Interviewer: A lone helical tyrosine, flanked by glutamates and a leucine, marks this site on heptaprenylglyceryl phosphate synthase.

The target sequence is: MYDVTEWKHVFKLDPNKDLPDEQLEILCESGTDAVIIGGSDGVTEDNVLRMMSKVRRFLVPCVLEVSAIEAIVPGFDLYFIPSVLNSKNADWIVGMHQKAMKEYGELMSMEEIVAEGYCIANPDCKAAALTEADADLNMDDIVAYARVSELLQLPIFYLEYSGVLGDIEAVKKTKAVLETSTLFYGGGIKDAETAKQYAEHADVIVVGNAVYEDFDRALKTVAAVKGE

The starting minibinder, 83 residues long, is: PTKEEVRENIELVLSRYKRAQKRFPIFLKIRLRIKMREEPGTEEELLPKVLEENKGHIEIGDDVLEEKEDTLKDFIKEYNELN

Folding the sequences together gives this model.
Amino acid sequence: MYDVTEWKHVFKLDPNKDLPDEQLEILCESGTDAVIIGGSDGVTEDNVLRMMSKVRRFLVPCVLEVSAIEAIVPGFDLYFIPSVLNSKNADWIVGMHQKAMKEYGELMSMEEIVAEGYCIANPDCKAAALTEADADLNMDDIVAYARVSELLQLPIFYLEYSGVLGDIEAVKKTKAVLETSTLFYGGGIKDAETAKQYAEHADVIVVGNAVYEDFDRALKTVAAVKGE
Amino acid sequence: PTKEEVRENIELVLSRYKRAQKRFPIFLKIRLRIKMREEPGTEEELLPKVLEENKGHIEIGDDVLEEKEDTLKDFIKEYNELN
Repeated sequence: MYDVTEWKHVFKLDPNKDLPDEQLEILCESGTDAVIIGGSDGVTEDNVLRMMSKVRRFLVPCVLEVSAIEAIVPGFDLYFIPSVLNSKNADWIVGMHQKAMKEYGELMSMEEIVAEGYCIANPDCKAAALTEADADLNMDDIVAYARVSELLQLPIFYLEYSGVLGDIEAVKKTKAVLETSTLFYGGGIKDAETAKQYAEHADVIVVGNAVYEDFDRALKTVAAVKGE
Repeated sequence: PTKEEVRENIELVLSRYKRAQKRFPIFLKIRLRIKMREEPGTEEELLPKVLEENKGHIEIGDDVLEEKEDTLKDFIKEYNELN
């Protein structure tokens, strides 16, 4: 049903953070290609269910980025399953995935599951600590992880800088080696100008933290990326 | 919106409706299977506990289905009113 290769812009919402209902409505009707529910801290079945029930009232695709087995619930349009390629803990690469598929593999068709090759490039973020990622990466390291995504034929390579703006040269070089993986970029995109700049190189711009820091400015990233 | 855009929205809502009808029973069966591995008892004995523990999912599932039907009614009306 959904083809992520057609997307250009998504919002990522943390179920553990409050967003006023009026802002959520505006965001869901903004023209963004999808709303991804996911976070690295305090993610529970209850807060995922609560946020999903609010987002599912709108037509925008509603995606769960799975960070905990207990948070896998029905009702999402797609399930993004991150494999943290630069994790030192095999559970974050494949181990938790095997357990999740054992329990919940029947819940959704493989057409609704999208694997992500996650590369966390910010050593100071919560996601790096949670996943035990070796996130102090130089340019050659990042490009090599993108090549791993190609080797494994992952649908998404997700370059994550969290709350900081990543090196745009890393985005360019990563895109240059990706033939099949769709490049998602997240981190530090806070306004329309930056969103447009990074969208010239990444396939999909992920806007997360900015939603909570300056909602109006974050909202303007949609038109900047989608040509409005 | 165009008549074609409204028709596409109708098809999207129908697809979501059908998936919701399919997924919620499967989810409950999975939760019952997990419960049966964790506690002694038959399906009949454990099912009430599973239903209570997953009451929020059941309530949200029912609300989602009802909301989809109302949304369909609104889109069909809009479709018929467009030239």

What kind of evidence do we have?

Designer: Every structure and binding outcome here is computed, and none is measured. Each variant makes its substitutions in the incumbent, the best binder so far, and is compared with it.

Interviewer: How does histidine 57 to asparagine, in the binder's second helix, rank against the start?

Designer: Level in predicted binding. His57 hydrogen-bonds to target Glu45 and rests against target Glu45, Leu49 and Val73. The smaller asparagine keeps the hydrogen bond and the Leu49 contact, which may be enough. Binder Arg31 also gains a bond to the backbone of target Ile72.

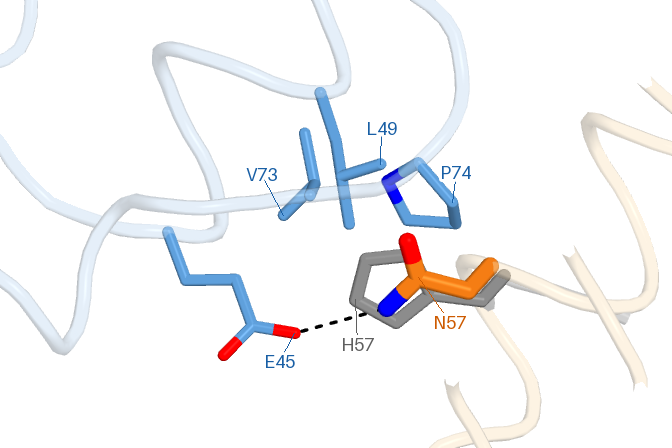
Histidine 57 (gray, old) to asparagine (orange, new), with target Glu45, Leu49 and Val73 in blue. Throughout, dashed lines are the polar contacts of just the one model drawn; the text follows the consensus of the predictions, so the two can differ.

Interviewer: Is histidine 57 to lysine enhancing, neutral or detrimental?

Designer: Neutral, as modelled. Lysine trades the hydrogen bond to target Glu45 for a salt bridge and still lies against target Leu49. All three side chains offer the glutamate a polar partner, which probably explains the ties. His57 stays.

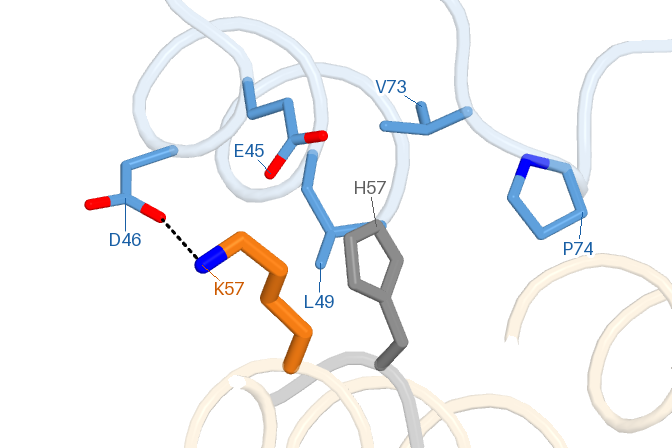
Histidine 57 to lysine, with target Glu45, Asp46 and Leu49.

Interviewer: Which way does binding move with asparagine 9 to leucine, in the first helix?

Designer: Downward, in the prediction. Asn9 touches target Leu59, whereas the leucine variant cannot be placed reliably on the target. Two leucines ought to be compatible, so the contacts leave this unexplained.

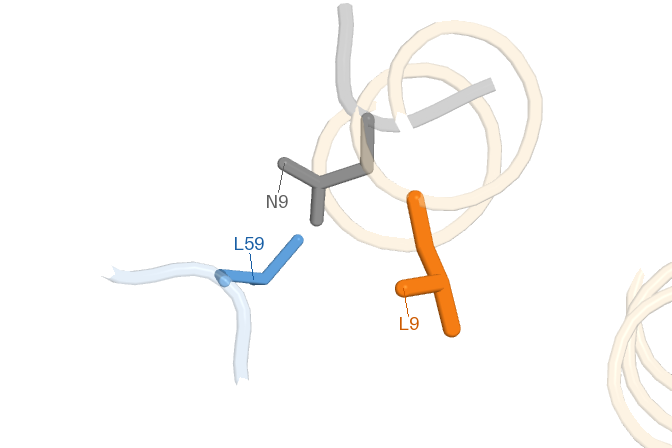
Asparagine 9 to leucine, beside target Leu59.

Interviewer: How would you classify threonine 71 to glutamine, in the second helix?

Designer: Strongly affinity-enhancing by prediction, and it becomes the incumbent. Thr71 has no consistent partner, while the longer glutamine hydrogen-bonds to the backbone of target Arg57, plausibly anchoring this helix. Among other adjustments, binder Glu67 gains a salt bridge to target Arg56, and binder Arg23 moves its backbone bond from target Phe76 to Leu107.

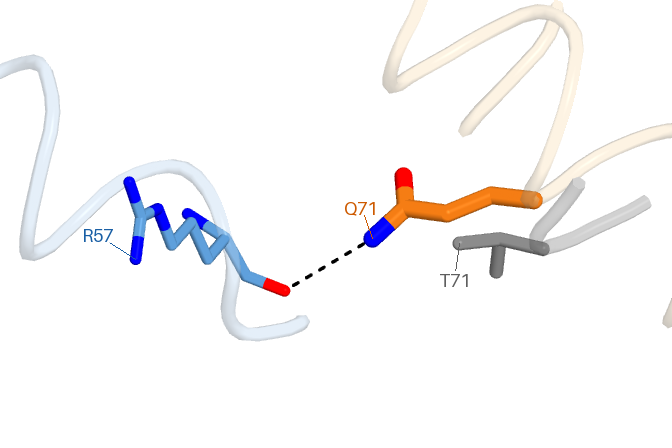
Threonine 71 to glutamine, beside target Arg57.

Interviewer: Where does arginine 37 to lysine, in the first helix, rank?

Designer: Below the incumbent in predicted binding. Both residues form a salt bridge with target Glu103, so the contacts show no clear cause. Arginine's longer reach and broader charged group may suit that pairing better.

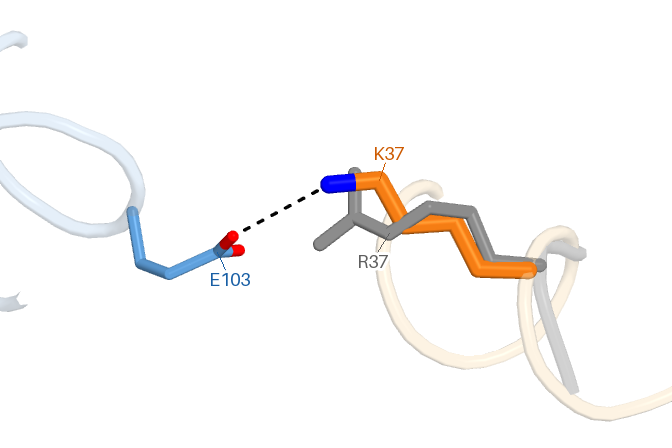
Arginine 37 to lysine, beside target Glu103.

Interviewer: What is the effect of isoleucine 30 to tyrosine together with valine 64 to glutamate?

Designer: Severely detrimental, as computed. Ile30, in the first helix, leans on target Tyr104, and Val64, in the second, on target Arg56. With both replaced, no dependable bound arrangement emerges. Tyrosine may crowd its neighbors, or glutamate may spoil a nonpolar contact, but the two effects cannot be separated.

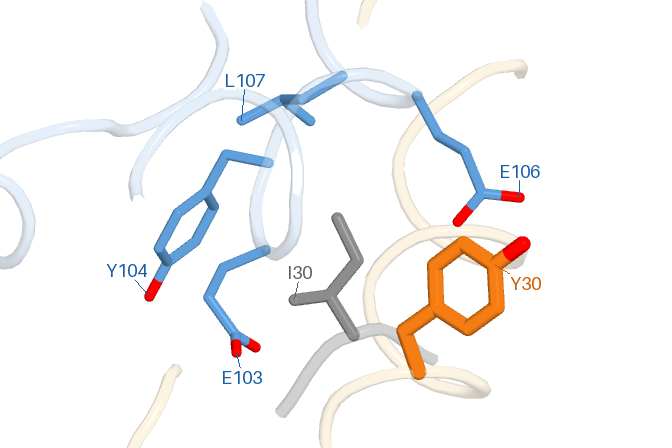
Isoleucine 30 to tyrosine, overlaid on the earlier design's pose, with target Tyr104 and Leu107.

Interviewer: Where does binding go with arginine 31 to lysine plus glutamate 67 to isoleucine?

Designer: Far downward in the prediction, with no trustworthy placement. In the incumbent, Arg31 pairs with target Glu45 and hydrogen-bonds to target Tyr104, while Glu67 bridges target Arg56 and Arg57. Lysine preserves its position's charge and isoleucine does not, though this variant alone cannot assign blame.

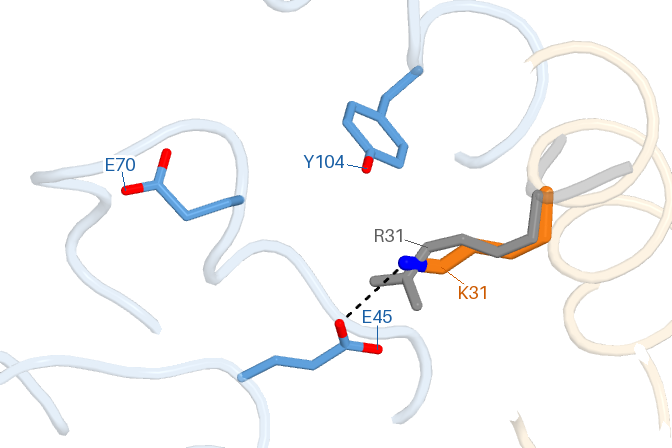
Arginine 31 to lysine, with target Glu45, Glu70 and Tyr104.

Interviewer: How do you classify aspartate 63 to leucine with glutamate 67 to isoleucine?

Designer: Sharply affinity-reducing, as modelled. Asp63 only grazes target Arg56, and leucine finds no lasting partner. Ile67 still touches target Arg57 but forfeits both salt bridges. The binder shifts, and its Val64 and Lys68 lose hold of target Arg56. Removing two acids beside these arginines probably costs useful attraction.

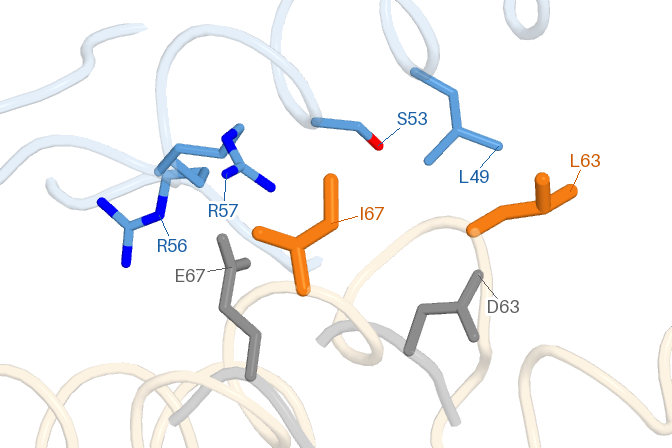
Glutamate 67 to isoleucine and aspartate 63 to leucine, with target Ser53, Arg56 and Arg57.

Interviewer: How does phenylalanine 27 to tryptophan with lysine 68 to phenylalanine rank?

Designer: Far above the incumbent in predicted binding, so both carry forward. Phe27, in the first helix, sits among target Val73, Pro74, Tyr104 and Leu107. Tryptophan keeps all but Tyr104 and adds target Glu45, to which its ring nitrogen can donate a hydrogen bond.

In the second helix, Lys68 bonds to the backbone of target Arg56 but brings two positive charges together. Phenylalanine lies against that arginine without the repulsion. Either substitution could be responsible, or both.

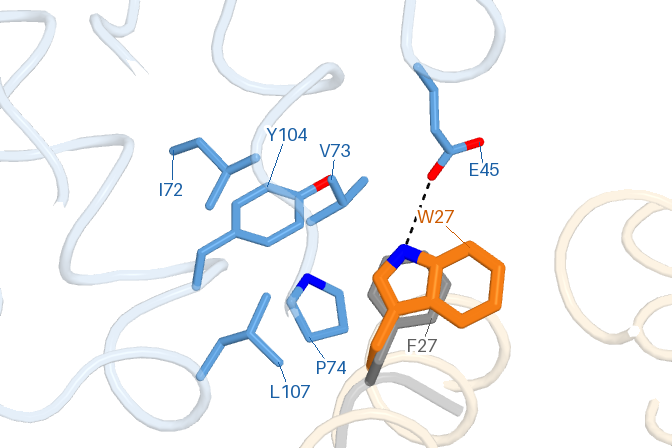
Phenylalanine 27 to tryptophan, with target Glu45, Val73, Pro74 and Leu107.

Interviewer: What effect comes from arginine 16 to phenylalanine with arginine 31 to aspartate?

Designer: A heavily detrimental one is predicted, without a credible docking. Arg16, in the first helix, forms a salt bridge with target Asp77 and hydrogen bonds with target Tyr2 and the Leu59 backbone. Phenylalanine's ring can make none of these, and Asp31 would face target Glu45 with a like charge. Both could contribute.

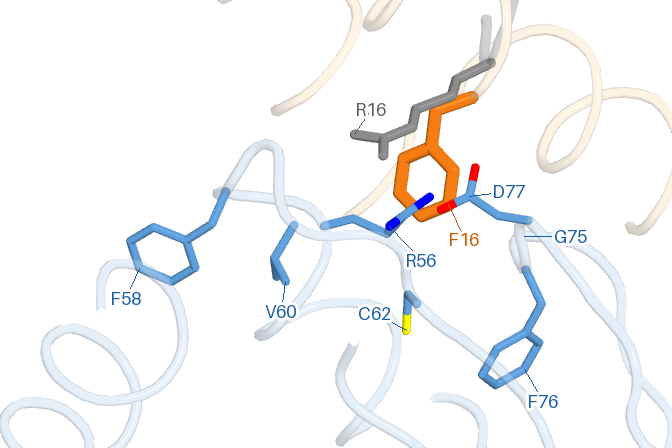
Arginine 16 to phenylalanine, overlaid on the earlier design's pose, with target Arg56, Phe58 and Asp77.

Interviewer: Which direction for phenylalanine 24 to histidine plus isoleucine 30 to phenylalanine?

Designer: Steeply downward in computed binding. Phe24 covers target Leu49 and Pro74, while the more polar histidine holds neither. Phe30 still meets target Tyr104, but binder Trp27 loses target Glu45. The pair seems to disturb the first helix's nonpolar face, with neither substitution isolated.

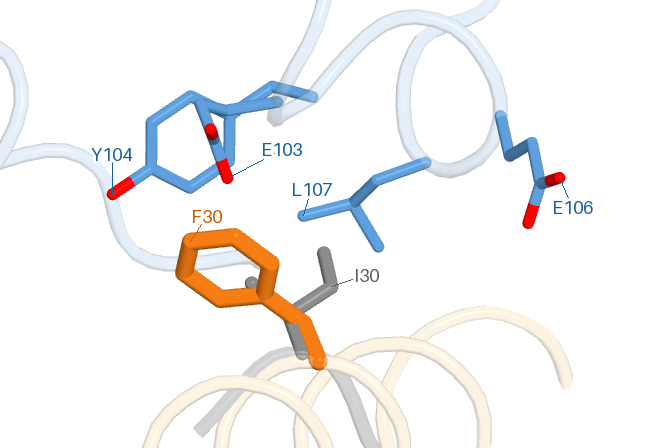
Isoleucine 30 to phenylalanine, with target Glu103, Tyr104 and Leu107.

Interviewer: And how do you classify arginine 31 to lysine on its own?

Designer: Affinity-enhancing by prediction, and it joins the incumbent. Lysine keeps the salt bridge to target Glu45 and drops the hydrogen bond to target Tyr104, so the contacts do not explain the gain. This casts suspicion on Ile67 in the earlier pairing, although the binder now also carries Trp27 and Phe68.

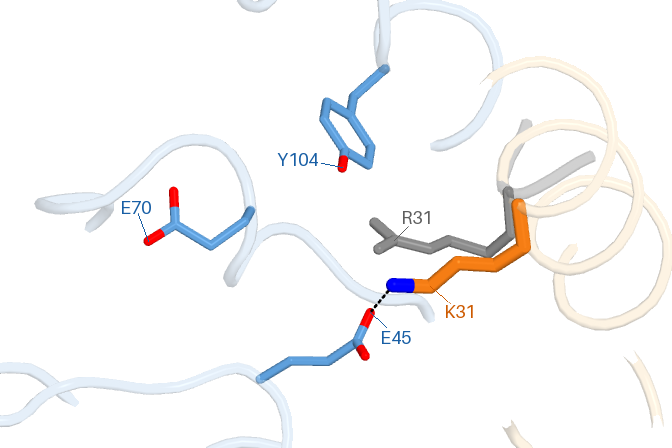
Arginine 31 to lysine, near target Glu45, Glu70 and Tyr104.

Interviewer: Where does arginine 23 to leucine, in the first helix, stand?

Designer: Level with the incumbent, as modelled, so arginine stays. Leucine preserves the packing against target Pro74 and Leu107, but loses the bond to that leucine's backbone and the salt bridge to target Glu112. Binder Arg19 also releases target Asp77. Nonpolar contact may be what matters most here.

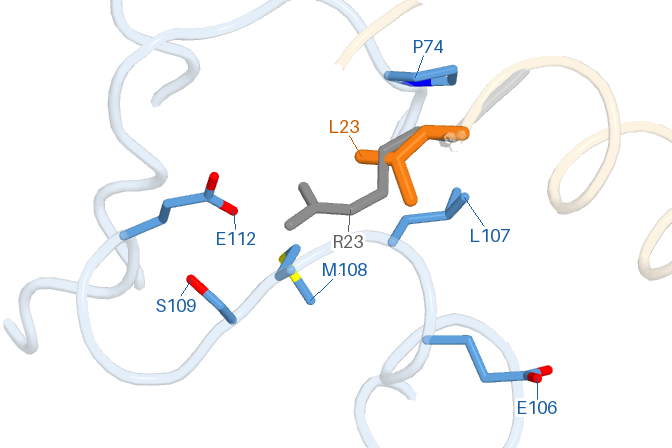
Arginine 23 to leucine, with target Pro74, Leu107 and Glu112.

Interviewer: Is glutamine 71 to valine enhancing, neutral or detrimental?

Designer: Detrimental to predicted affinity. Gln71 by now bonds to the backbones of target Arg56 and Arg57, whereas valine merely touches Arg57. Valine and the original threonine are both short and branched, which suggests that this position needs length and a polar tip.

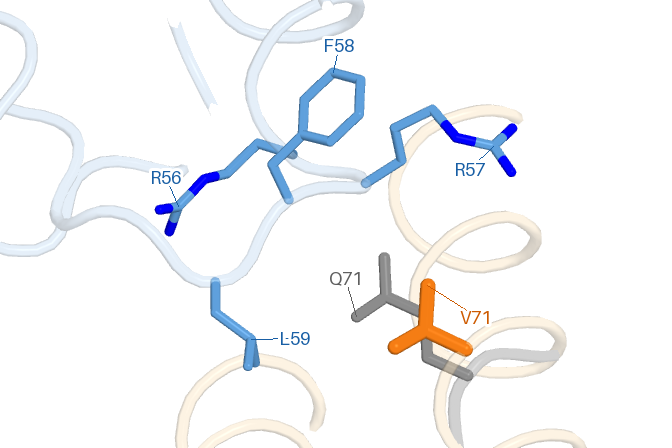
Glutamine 71 to valine, with target Arg56, Arg57 and Leu59.

Interviewer: Which way does binding move with asparagine 9 to methionine?

Designer: It is expected to stay flat, and Asn9 remains. Asparagine now only brushes target Leu59, and methionine makes fuller contact to no evident benefit. As with leucine earlier, a greasier side chain here brings no predicted gain.

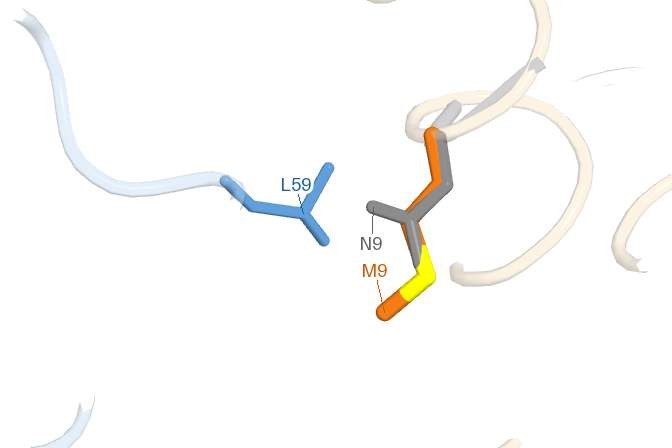
Asparagine 9 to methionine, beside target Leu59.

Interviewer: How would you classify arginine 16 to glutamate?

Designer: Strongly affinity-reducing, as computed. Glutamate turns the like-charge encounter with target Arg56 into a salt bridge, but it now confronts target Asp77 and loses the hydrogen bonds to target Tyr2 and Leu59. Arginine's network apparently outweighs its one awkward neighbor.

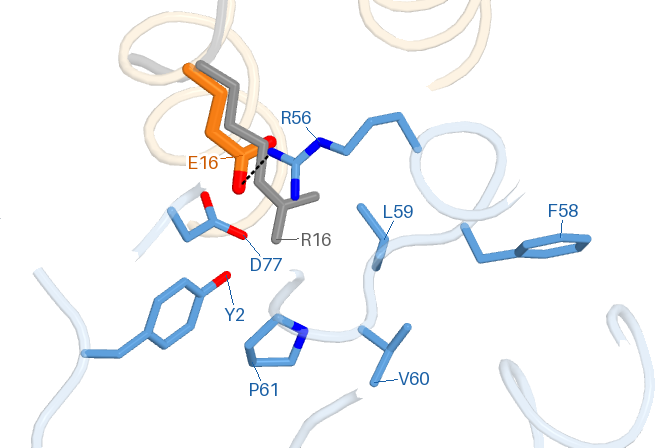
Arginine 16 to glutamate, with target Tyr2, Arg56, Leu59 and Asp77.

Interviewer: How does isoleucine 60 to tryptophan, in the second helix, rank?

Designer: Below the incumbent in predicted binding. Both side chains rest on target Leu49 and Arg50, so the large ring gains no partner. It may fit less comfortably, but the contacts do not establish that.

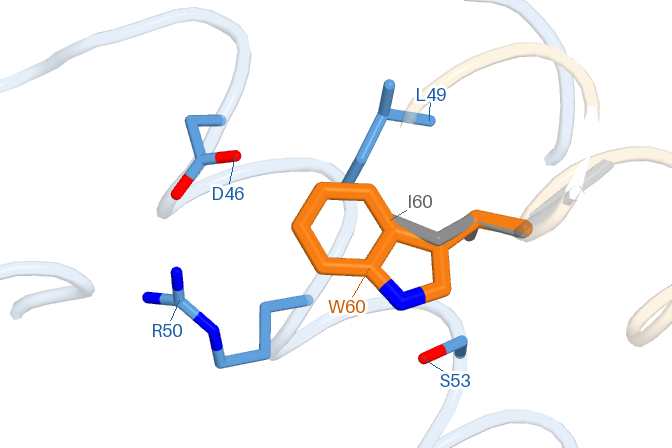
Isoleucine 60 to tryptophan, with target Leu49, Arg50 and Ser53.

Interviewer: What is the effect of isoleucine 30 to lysine?

Designer: Neutral by prediction, so isoleucine stays. Ile30 touches target Tyr104 and Leu107. Lysine keeps the tyrosine and engages target Glu103 through a salt bridge and a backbone hydrogen bond. Those gains may be offset by losing the leucine contact and the bond from binder His57 to target Glu45.

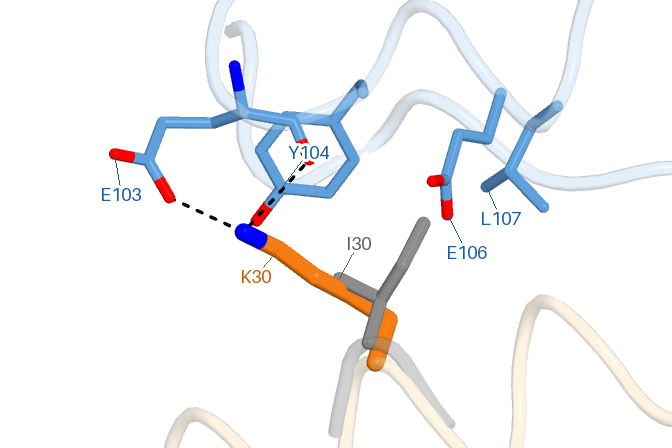
Isoleucine 30 to lysine, with target Glu103, Tyr104 and Leu107.

Interviewer: Which design comes out best overall?

Designer: The one combining threonine 71 to glutamine, phenylalanine 27 to tryptophan, lysine 68 to phenylalanine and arginine 31 to lysine. Its predicted binding is far better than the start's, and its interface is modelled with confidence.

Its sequence is: PTKEEVRENIELVLSRYKRAQKRFPIWLKIKLRIKMREEPGTEEELLPKVLEENKGHIEIGDDVLEEFEDQLKDFIKEYNELN

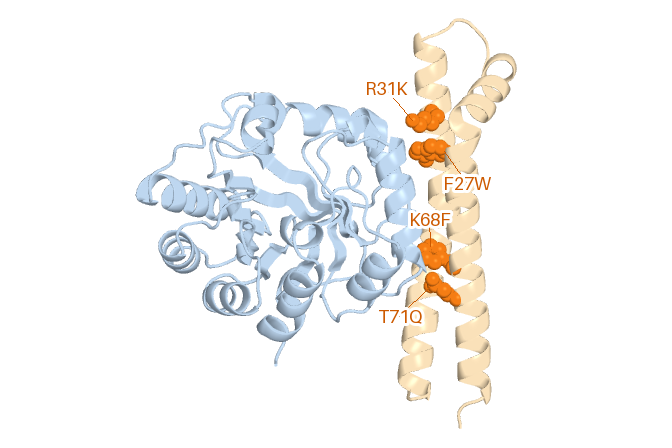
The final complex, with the target pale blue, the binder pale orange and side chains that differ from the start as orange spheres.

Interviewer: What does this target want from a binder?

Designer: On the first helix, the predictions favor a nonpolar center flanked by positive charges. Binder Phe24, Trp27 and Ile30 cover the patch around target Pro74, Tyr104 and Leu107. Binder Arg16, Lys31 and Arg37 meet target Asp77, Glu45 and Glu103, respectively. The choice of base matters, with lysine preferred at 31 and arginine at 37.

On the second helix, they favor Gln71 reaching the target backbone, a moderately sized Ile60, and Glu67 and Phe68 beside target Arg57 and Arg56. The support for binder Phe24, Trp27, Glu67 and Phe68 comes only from paired substitutions. Binder position 57 accepts other polar partners for target Glu45, while 23 tolerates leucine and 30 lysine.

The predictions argue against reversing the charge at binder position 16, shortening 71, or placing tryptophan at 60 or leucine at 9. More tentatively, they also disfavor aromatic rings at 30 and removing the acids that face the target's two adjacent arginines.